# Fitting an antibody to an acidic, helical surface

How does an antibody engage a surface where carboxylates lie among nonpolar side chains? Covering nonpolar groups is generally favourable, but taking water away from a charge is costly unless a partner replaces it. This largely helical site on the DNA transformation protein of Chelatococcus poses that problem to an antibody Fv. All structures and binding outcomes here are computed, not measured.

Target: MRDADDIAELFAPFRPVGIRRMFGGLGIYAEGKMFALAVDGEVYLKTDAAFAEALGHLGSRPFAYARKDGRVVTLSYWLLPDAAYDEPDMLADLSARALSIAGARP

Starting design: VH: EVQLVESGPGLVQPSQSLSITCTVSGFPVKDRSIHWVRQSPGKGLEWLGVILRFDKTRYNAAFISRLSITKDNSKSQVFFKMNSLQPNDTAVYYCDRSREGSDGLDYWGQGTLVTVSA VL: DVLMTQSPLSLPVSLGDQASISCRSSQTLVSYYGGSRLEWYLQKPGQSPKLLIYKASNRAYGVPDRFSGSGSGTDFTLKISRVEAEDLGVYYCFQNLFTPPTFGGGTKLEIK

Computed backbone of the complex, before any changes:
């Protein structure tokens, strides 16, 4: 399970993060921008097309959910690679890239 | 002093389950990844799986249907369970600590021999 | 799975000789951040393997500087500049980039 204390500890190599409840999960913030989210015990990072492709090569996948009408919605958030749980420098660098993307354009 | 010690059953009958306990000391088990590796004459060294920080697990696909790794941080123990053993699962089983940054398996237990009857 | 091929299978030496052990991977081991996720282990008789080298060329704590690792991508070498009796045993290379991480078949370093 991912609670706020676990999320804060996970992201400590990157920086202190803000955590807010939202949409069936937790939003993870730095500099007032949501750069990651946590749903059902999994953490996802904000992406653009290039970052998504890079994360795909690390075994990541996009966050997706089904709407009431059965349509699947895919967000531009991709699964944090399992290797990042063990590699603080990787965690920090991927998070920094996600934050930069989150800040680039509303 | 960092130490890992495997405790297992020794002899297992075919089709039965294997349970091994890895007891660690010298570090908080919650802070490091614990890997499982086995060594057999027929297949050499094989990586089986890992339990990461925050109880995240990763398994070798060849074993994922019958392998479960869990831990108890308060007891400094990691638990390895593998179902449906066959004679070719006979091996020495190790638990190993990962260095920070996934920079190698820096401490290994002595290993525990598990023999599956033919 | 990534295949790790070691050569030679057996390497007879005299004490004081230089020894060289090769490891090749079936896929490049260069990680997302550069560098190669290749490790070397020594298993002495009756003992568990012990970490010697990580990321292809970095010596682990307490490993003497007569051990050196080199190579990148798919081809890697472990060298021992002056073999001592305590260096005898089986050497394994290990990739830790792809799941499952995989070991080579081993190279036995032994006295002529």
């Amino acid at each position: 399970m991912r609670d706020a204390d676990d999320i804060a500890e996970l992201f400590a190599p990157f920086r202190p993060v803000g955590i807010r409840r939202m949409f069936g999960g937790l939003g993870i913030y730095a500099e007032g921008k949501m750069f990651a989210l946590a749903v059902d015990g999994e953490v996802y990072l904000k992406t653009d097309a290039a970052f998504a492709e890079a994360l795909g090569h690390l075994g990541s996948r996009p966050f997706a959910y089904a709407r009431k009408d059965g349509r699947v919605v895919t967000l531009s958030y991709w699964l944090l690679p399992d290797a990042a749980y063990d590699e603080p420098d990787m965690l920090a660098d991927l998070s920094a890239r996600a934050l930069s993307i989150a800040g680039a354009r509303p | 002093e960092v130490q890992l010690v495997e405790s297992g059953p020794g002899l297992v009958q075919p089709s039965q389950s294997l349970s091994i306990t890895c007891t660690v000391s010298g570090f908080p088990v919650k802070d490091r990844s614990i890997h499982w590796v086995r060594q057999s004459p027929g297949k050499g060294l094989e990586w089986l799986g890992v339990i990461l920080r925050f109880d995240k697990t990763r398994y070798n696909a060849a074993f994922i249907s019958r392998l479960s790794i869990t831990k108890d941080n308060s007891k400094s123990q990691v638990f390895f369970k593998m179902n449906s053993l066959q004679p070719n699962d006979t091996a020495v089983y190790y638990c190993d600590r990962s260095r920070e940054g996934s920079d190698g398996l820096d401490y290994w237990g002595q290993g525990t021999l598990v023999t599956v009857s033919a | 799975d990534v295949l790790m091929t070691q050569s030679p299978l057996s390497l007879p030496v005299s004490l004081g000789d230089q020894a060289s052990i090769s490891c090749r991977s079936s896929q490049t081991l260069v990680s997302y951040y550069g560098g190669s996720r290749l490790e070397w282990y020594l298993q002495k008789p009756g003992q568990s393997p012990k970490l010697l080298i990580y990321k292809a060329s970095n010596r682990a704590y307490g490993v003497p500087d007569r051990f050196s690792g080199s190579g990148s991508g798919t081809d890697f070498t472990l060298k021992i500049s002056r073999v001592e009796a305590e260096d005898l045993g089986v050497y394994y290379c290990f990739q830790n980039l792809f799941t499952p991480p995989t070991f080579g078949g081993g190279t036995k370093l032994e006295i002529k």

Numbering is sequential along each chain. Initially, heavy F54 rests against target D6, E9, L10 and Y85, while light Y32 and Y33 reach target L58 and M90, respectively. Heavy R53, heavy K56 and light R37 form salt bridges. Each round modifies the baseline, the best design so far.

## Round 1: heavy F54M/light R37Y

With heavy F54M/light R37Y in place, predicted binding falls sharply. Of the phenylalanine's target partners, methionine keeps only E9. Light Y37 gives up the salt bridge to target E87 and merely grazes M90. Either loss could matter, and a new bridge from heavy R58 to target E42 does not compensate.

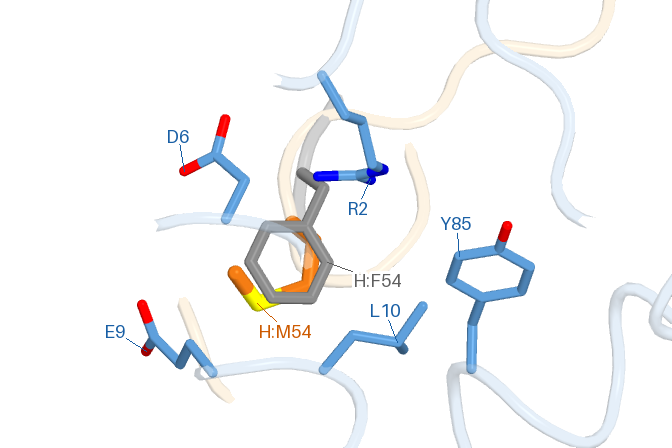
Heavy F54M, with the old side chain gray, the new one orange, and target D6, E9, L10 and Y85 blue. Dashes in these pictures mark polar contacts in a single prediction; some don't hold up in repeat predictions, and the text doesn't count them.

## Round 2: heavy S33Y/F54R

Judged against the baseline, heavy S33Y/F54R greatly diminishes predicted binding. The substitutions replace a serine that hydrogen-bonds to target D86 and the ring that meets target L10 and Y85. The variant cannot be placed reliably on the target, so its contacts are unknown.

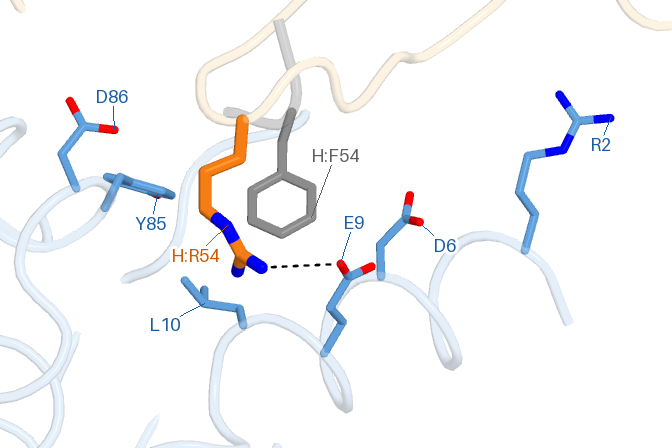
Heavy F54R with target D6, E9, L10, Y85 and D86.

## Round 3: heavy F54I/R58P

Modelling suggests that heavy F54I/R58P loosens binding greatly relative to the baseline. Isoleucine is nonpolar but lacks a flat aromatic face, and proline constrains the backbone where heavy R58 only brushed target D82. Either could disturb CDR-H2, but there is no dependable model of the complex to check this against.

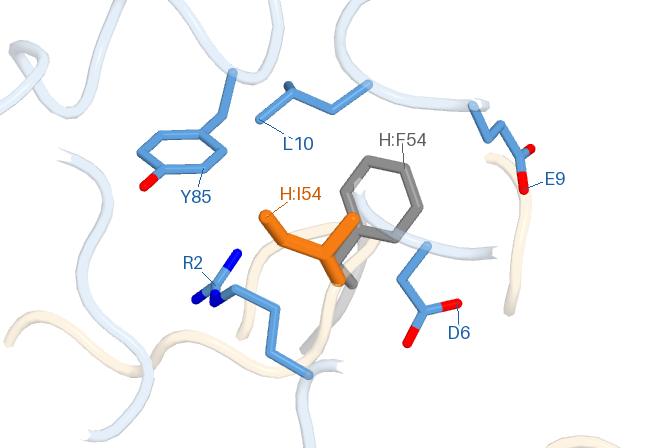
Heavy F54I with target D6, E9, L10 and Y85.

## Round 4: light Y33Q

The light Y33Q variant, modelled with the target, seemingly binds no differently from the baseline. Tyrosine lies against target M90 and D93 and hydrogen-bonds to the M90 backbone. Glutamine instead hydrogen-bonds to D93, apparently a fair exchange. The starting design remains the baseline.

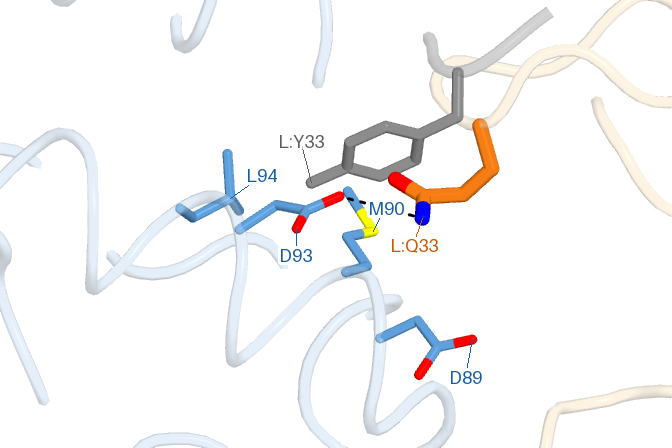
Light Y33Q beside target M90 and D93.

## Round 5: heavy S33R

Heavy S33R is predicted to be affinity-neutral. Serine's hydrogen bond to target D86 gives way to salt bridges with D86 and E87 and a hydrogen bond to the A83 backbone. The cost of desolvating and ordering a long, charged side chain may cancel these gains. Serine stays.

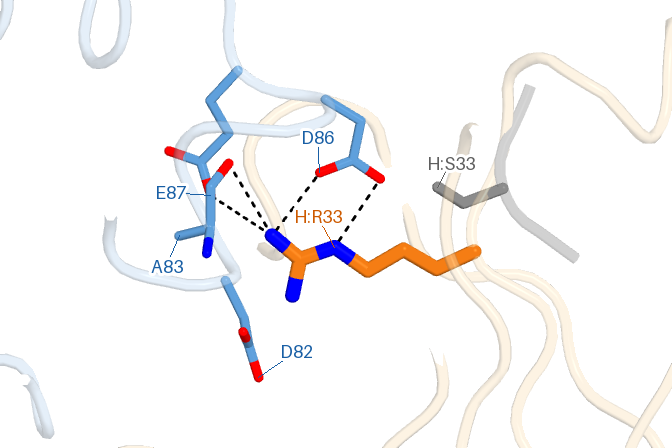
Heavy S33R among target A83, D86 and E87.

## Round 6: heavy E100R/light S31D

With heavy E100R/light S31D in place, predicted binding rises. Heavy E100 lay against target P88, whereas arginine only skims D89. Light D31 meets target L58, where serine had no stable contact, and heavy R58 gains a salt bridge to target E42.

Reversing a negative charge near an acidic surface plausibly helps, but neither substitution is tested alone. Both enter the baseline.

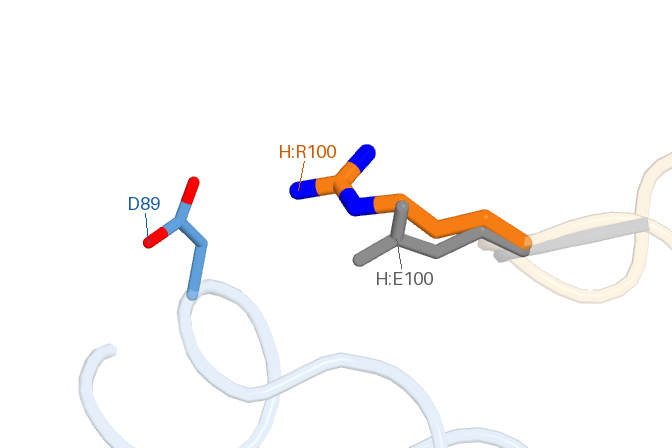
Heavy E100R near target D89, with the old binder laid onto the new pose.

## Round 7: heavy L52Y/light R37Q

Judged against the new baseline, heavy L52Y/light R37Q leaves predicted binding about the same. Tyrosine keeps leucine's contacts with target D82 and Y85 and adds D86. Light R37 makes only glancing contacts in this baseline, including with target E87, so glutamine may forfeit little by making no lasting ones. Neither is kept.

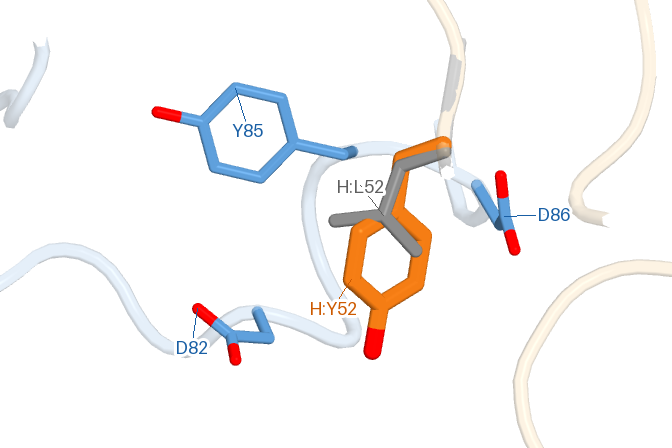
Heavy L52Y with target D82, Y85 and D86.

## Round 8: heavy K56F/light Y32L

The modelled complex suggests that heavy K56F/light Y32L does not appreciably change binding. Heavy F56 loses lysine's salt bridge to target E42 but spreads across R2, G41, E42, V43 and Y85. Light L32 still meets target A54 and L58, but loses L94 and the hydrogen bonds to H57 and R97. Gains and losses may balance, and the baseline stands.

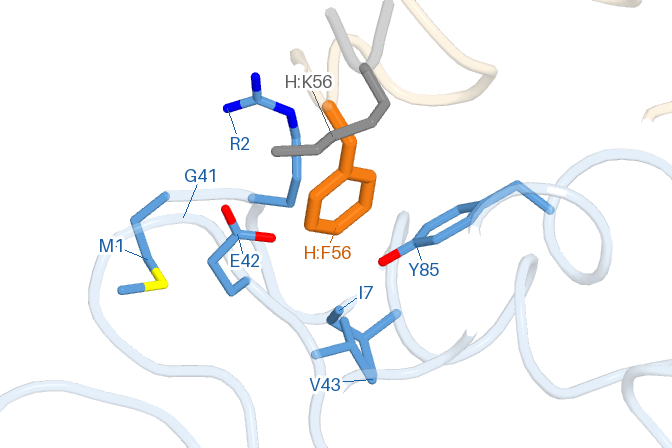
Heavy K56F with target R2, G41, E42, V43 and Y85.

## Round 9: heavy L52V/light F98L

The heavy L52V/light F98L variant, as modelled, is seemingly a weaker binder than the baseline. The shorter valine reaches target Y85 but no longer D82. Light position 98 trades a faint contact with target G56 for one with G59. Reduced packing at heavy 52 is a possible cause, though not an isolated one.

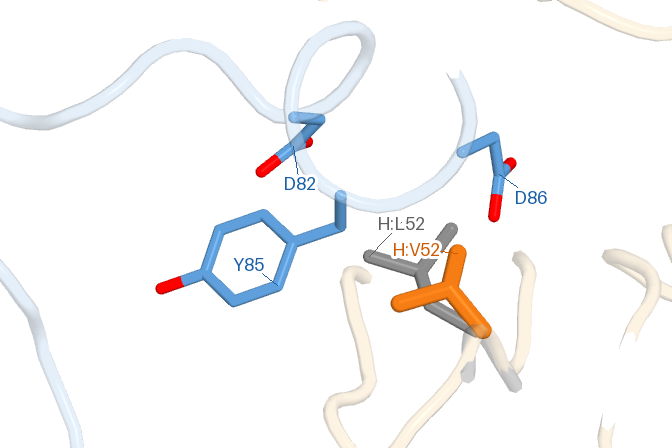
Heavy L52V beside target D82, Y85 and D86.

## Round 10: heavy G101N/light F98N

Computation classes heavy G101N/light F98N as affinity-neutral. Where glycine only grazed target E87, heavy N101 hydrogen-bonds to the backbones of target D86 and D89. Light N98 loses the faint contact with target G56. Elsewhere, heavy R58 loses its salt bridges and light Y32 its bond to target R97, perhaps offsetting the gains. The pair is not retained.

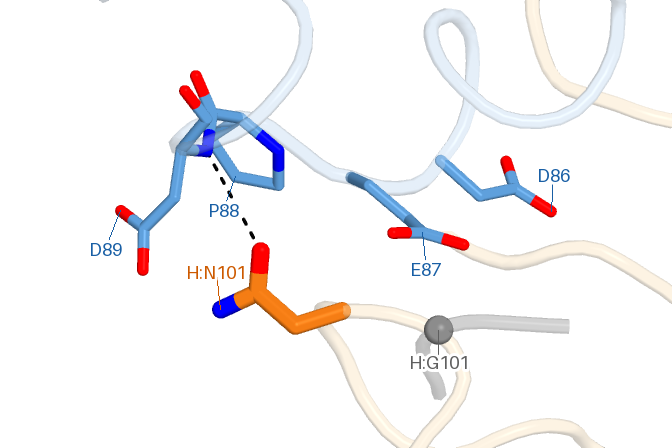
Heavy G101N alongside target D86, E87, P88 and D89.

## Round 11: heavy F54P/light L97E

With heavy F54P/light L97E in place, computed binding falls below the baseline. Proline retains target D6, E9 and L10 but loses M1 and Y85. Light E97 scarcely reaches target L58, against which leucine sat, and heavy D55 now lies near the like charge of target D6. Poorer nonpolar packing and repulsion may both contribute.

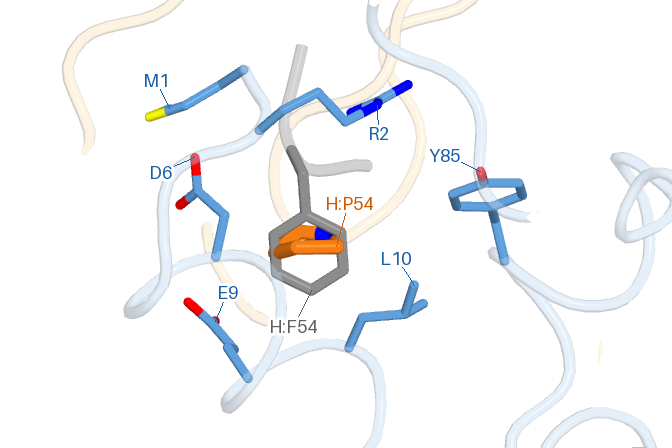
Heavy F54P with target M1, D6, E9, L10 and Y85.

## Round 12: heavy D103G

Judged against the baseline, heavy D103G improves predicted binding. The aspartate had no persistent target partner, and glycine only brushes target E87. Nearby, however, heavy S98 gains a hydrogen bond to target D86, and heavy R100 settles against P88.

Here the credit belongs to a single substitution. It may relieve repulsion from the acidic surface, let CDR-H3 adjust its shape, or both. It joins the baseline.

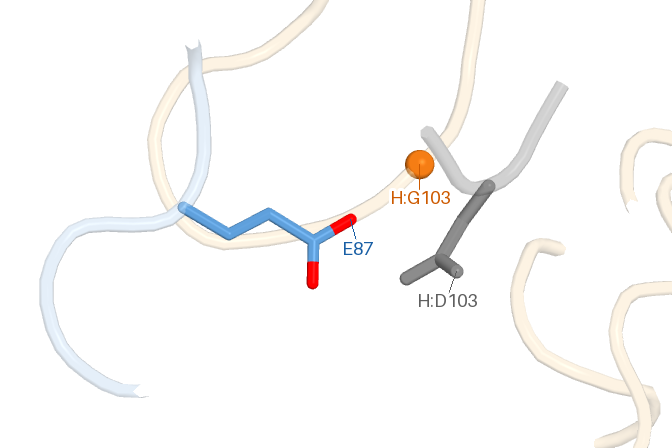
Heavy D103G near target E87.

## Round 13: heavy S102G/light Y33L

The modelled complex suggests that heavy S102G/light Y33L leaves binding essentially unchanged. Heavy position 102 stays at the margin, near target E87. Light L33 only skims target M90 and D93, giving up tyrosine's packing and hydrogen bond. As in round 4, that tyrosine seems replaceable, but the baseline is unchanged.

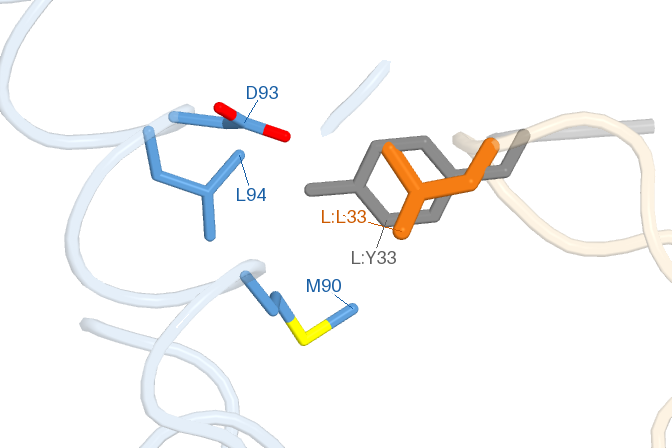
Light Y33L with target M90, D93 and L94.

## Round 14: heavy R53K/R58P

Modelled with the target, the heavy R53K/R58P variant appears to bind more weakly than the baseline. Lysine preserves the salt bridge to target E9 but not arginine's hydrogen bond to the Y85 backbone. Proline still touches target D82 but cannot form salt bridges with it or E42. These lost polar contacts, or proline's backbone constraint, could explain the decline.

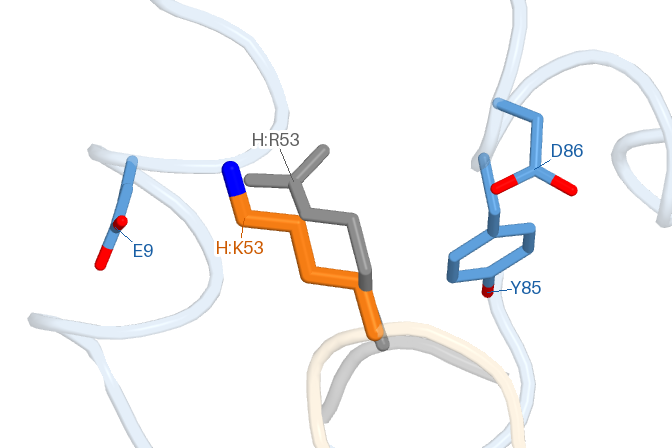
Heavy R53K with target E9, Y85 and D86.

## Round 15: heavy K56I/light P101H

Heavy K56I/light P101H is predicted to be affinity-enhancing. Heavy position 56 exchanges a salt bridge with target E42 for packing against Y85, and heavy F54 gains a backbone hydrogen bond to target M1. The lysine may be dispensable because heavy R58 also pairs with E42.

Light position 101 has no stable target contact before or after, so contacts cannot explain any part it plays. Both substitutions are carried forward.

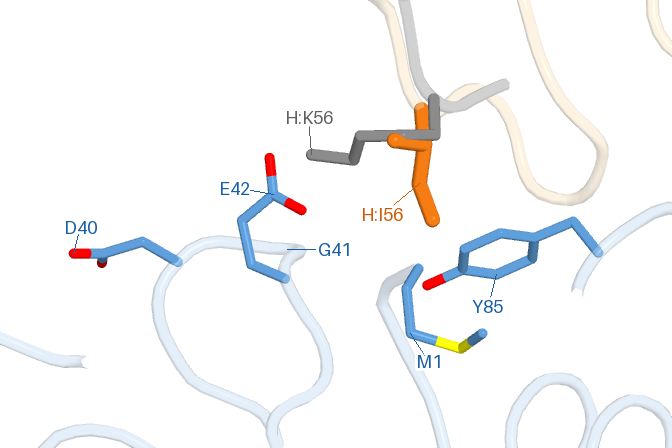
Heavy K56I with target M1, E42 and Y85.

## Round 16: heavy S33R/L52V

With heavy S33R/L52V in place, predicted binding falls far below the baseline. Arginine replaces serine's hydrogen bonds to target D86 with salt bridges to D86 and E87, while valine, like leucine, meets target D82 and Y85. Heavy R100 leaves target P88, and heavy G101 loses its backbone bond to D86, although both find other hydrogen bonds. The contacts do not readily explain so large a fall.

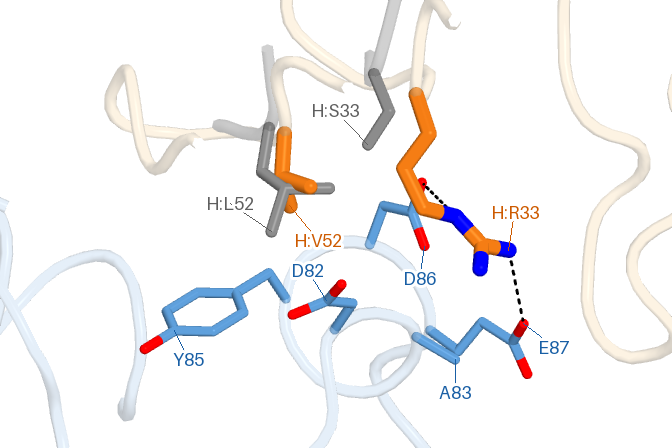
Heavy S33R/L52V with target D82, A83, Y85, D86 and E87.

## The resulting design

The best design comes from round 15. It carries heavy K56I/E100R/D103G and light S31D/P101H, and is predicted to bind far better than the start, with a confidently modelled interface.

Final design: VH: EVQLVESGPGLVQPSQSLSITCTVSGFPVKDRSIHWVRQSPGKGLEWLGVILRFDITRYNAAFISRLSITKDNSKSQVFFKMNSLQPNDTAVYYCDRSRRGSGGLDYWGQGTLVTVSA VL: DVLMTQSPLSLPVSLGDQASISCRSSQTLVDYYGGSRLEWYLQKPGQSPKLLIYKASNRAYGVPDRFSGSGSGTDFTLKISRVEAEDLGVYYCFQNLFTPHTFGGGTKLEIK

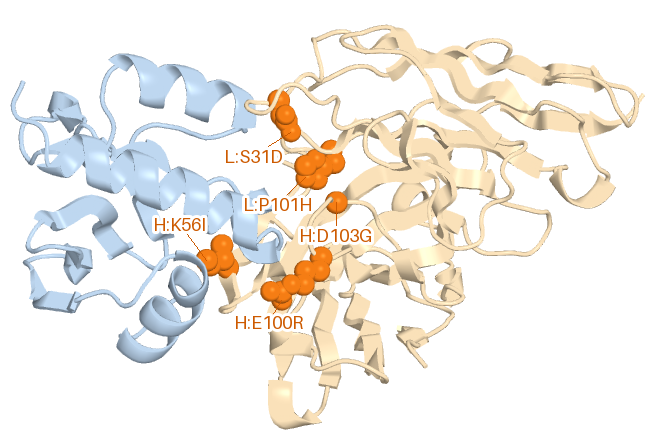
The final complex, with the target pale blue, the binder pale orange and the side chains that differ from the start as orange spheres.

## What this target wants from a binder

The predictions favour a nonpolar centre in CDR-H2, with heavy L52, F54 and I56 around target Y85. Every variant that replaces heavy F54, or shortens heavy L52 to valine, fares worse, although each carries a second substitution. Beside this centre, they favour keeping arginines at heavy 53 and 58, which pair with target E9, E42 and D82.

Near target D86 to P88, they favour a less acidic CDR-H3, with glycine at heavy 103 and, less certainly, arginine at heavy 100. A small hydrogen-bonding serine suffices at heavy 33. Light Y32 and L97 supply nonpolar cover for target L58, while light 33 tolerates varied side chains.

The predictions argue against giving up that central packing, keeping an unpaired carboxylate in CDR-H3, or adding a large cation merely because it can form more salt bridges.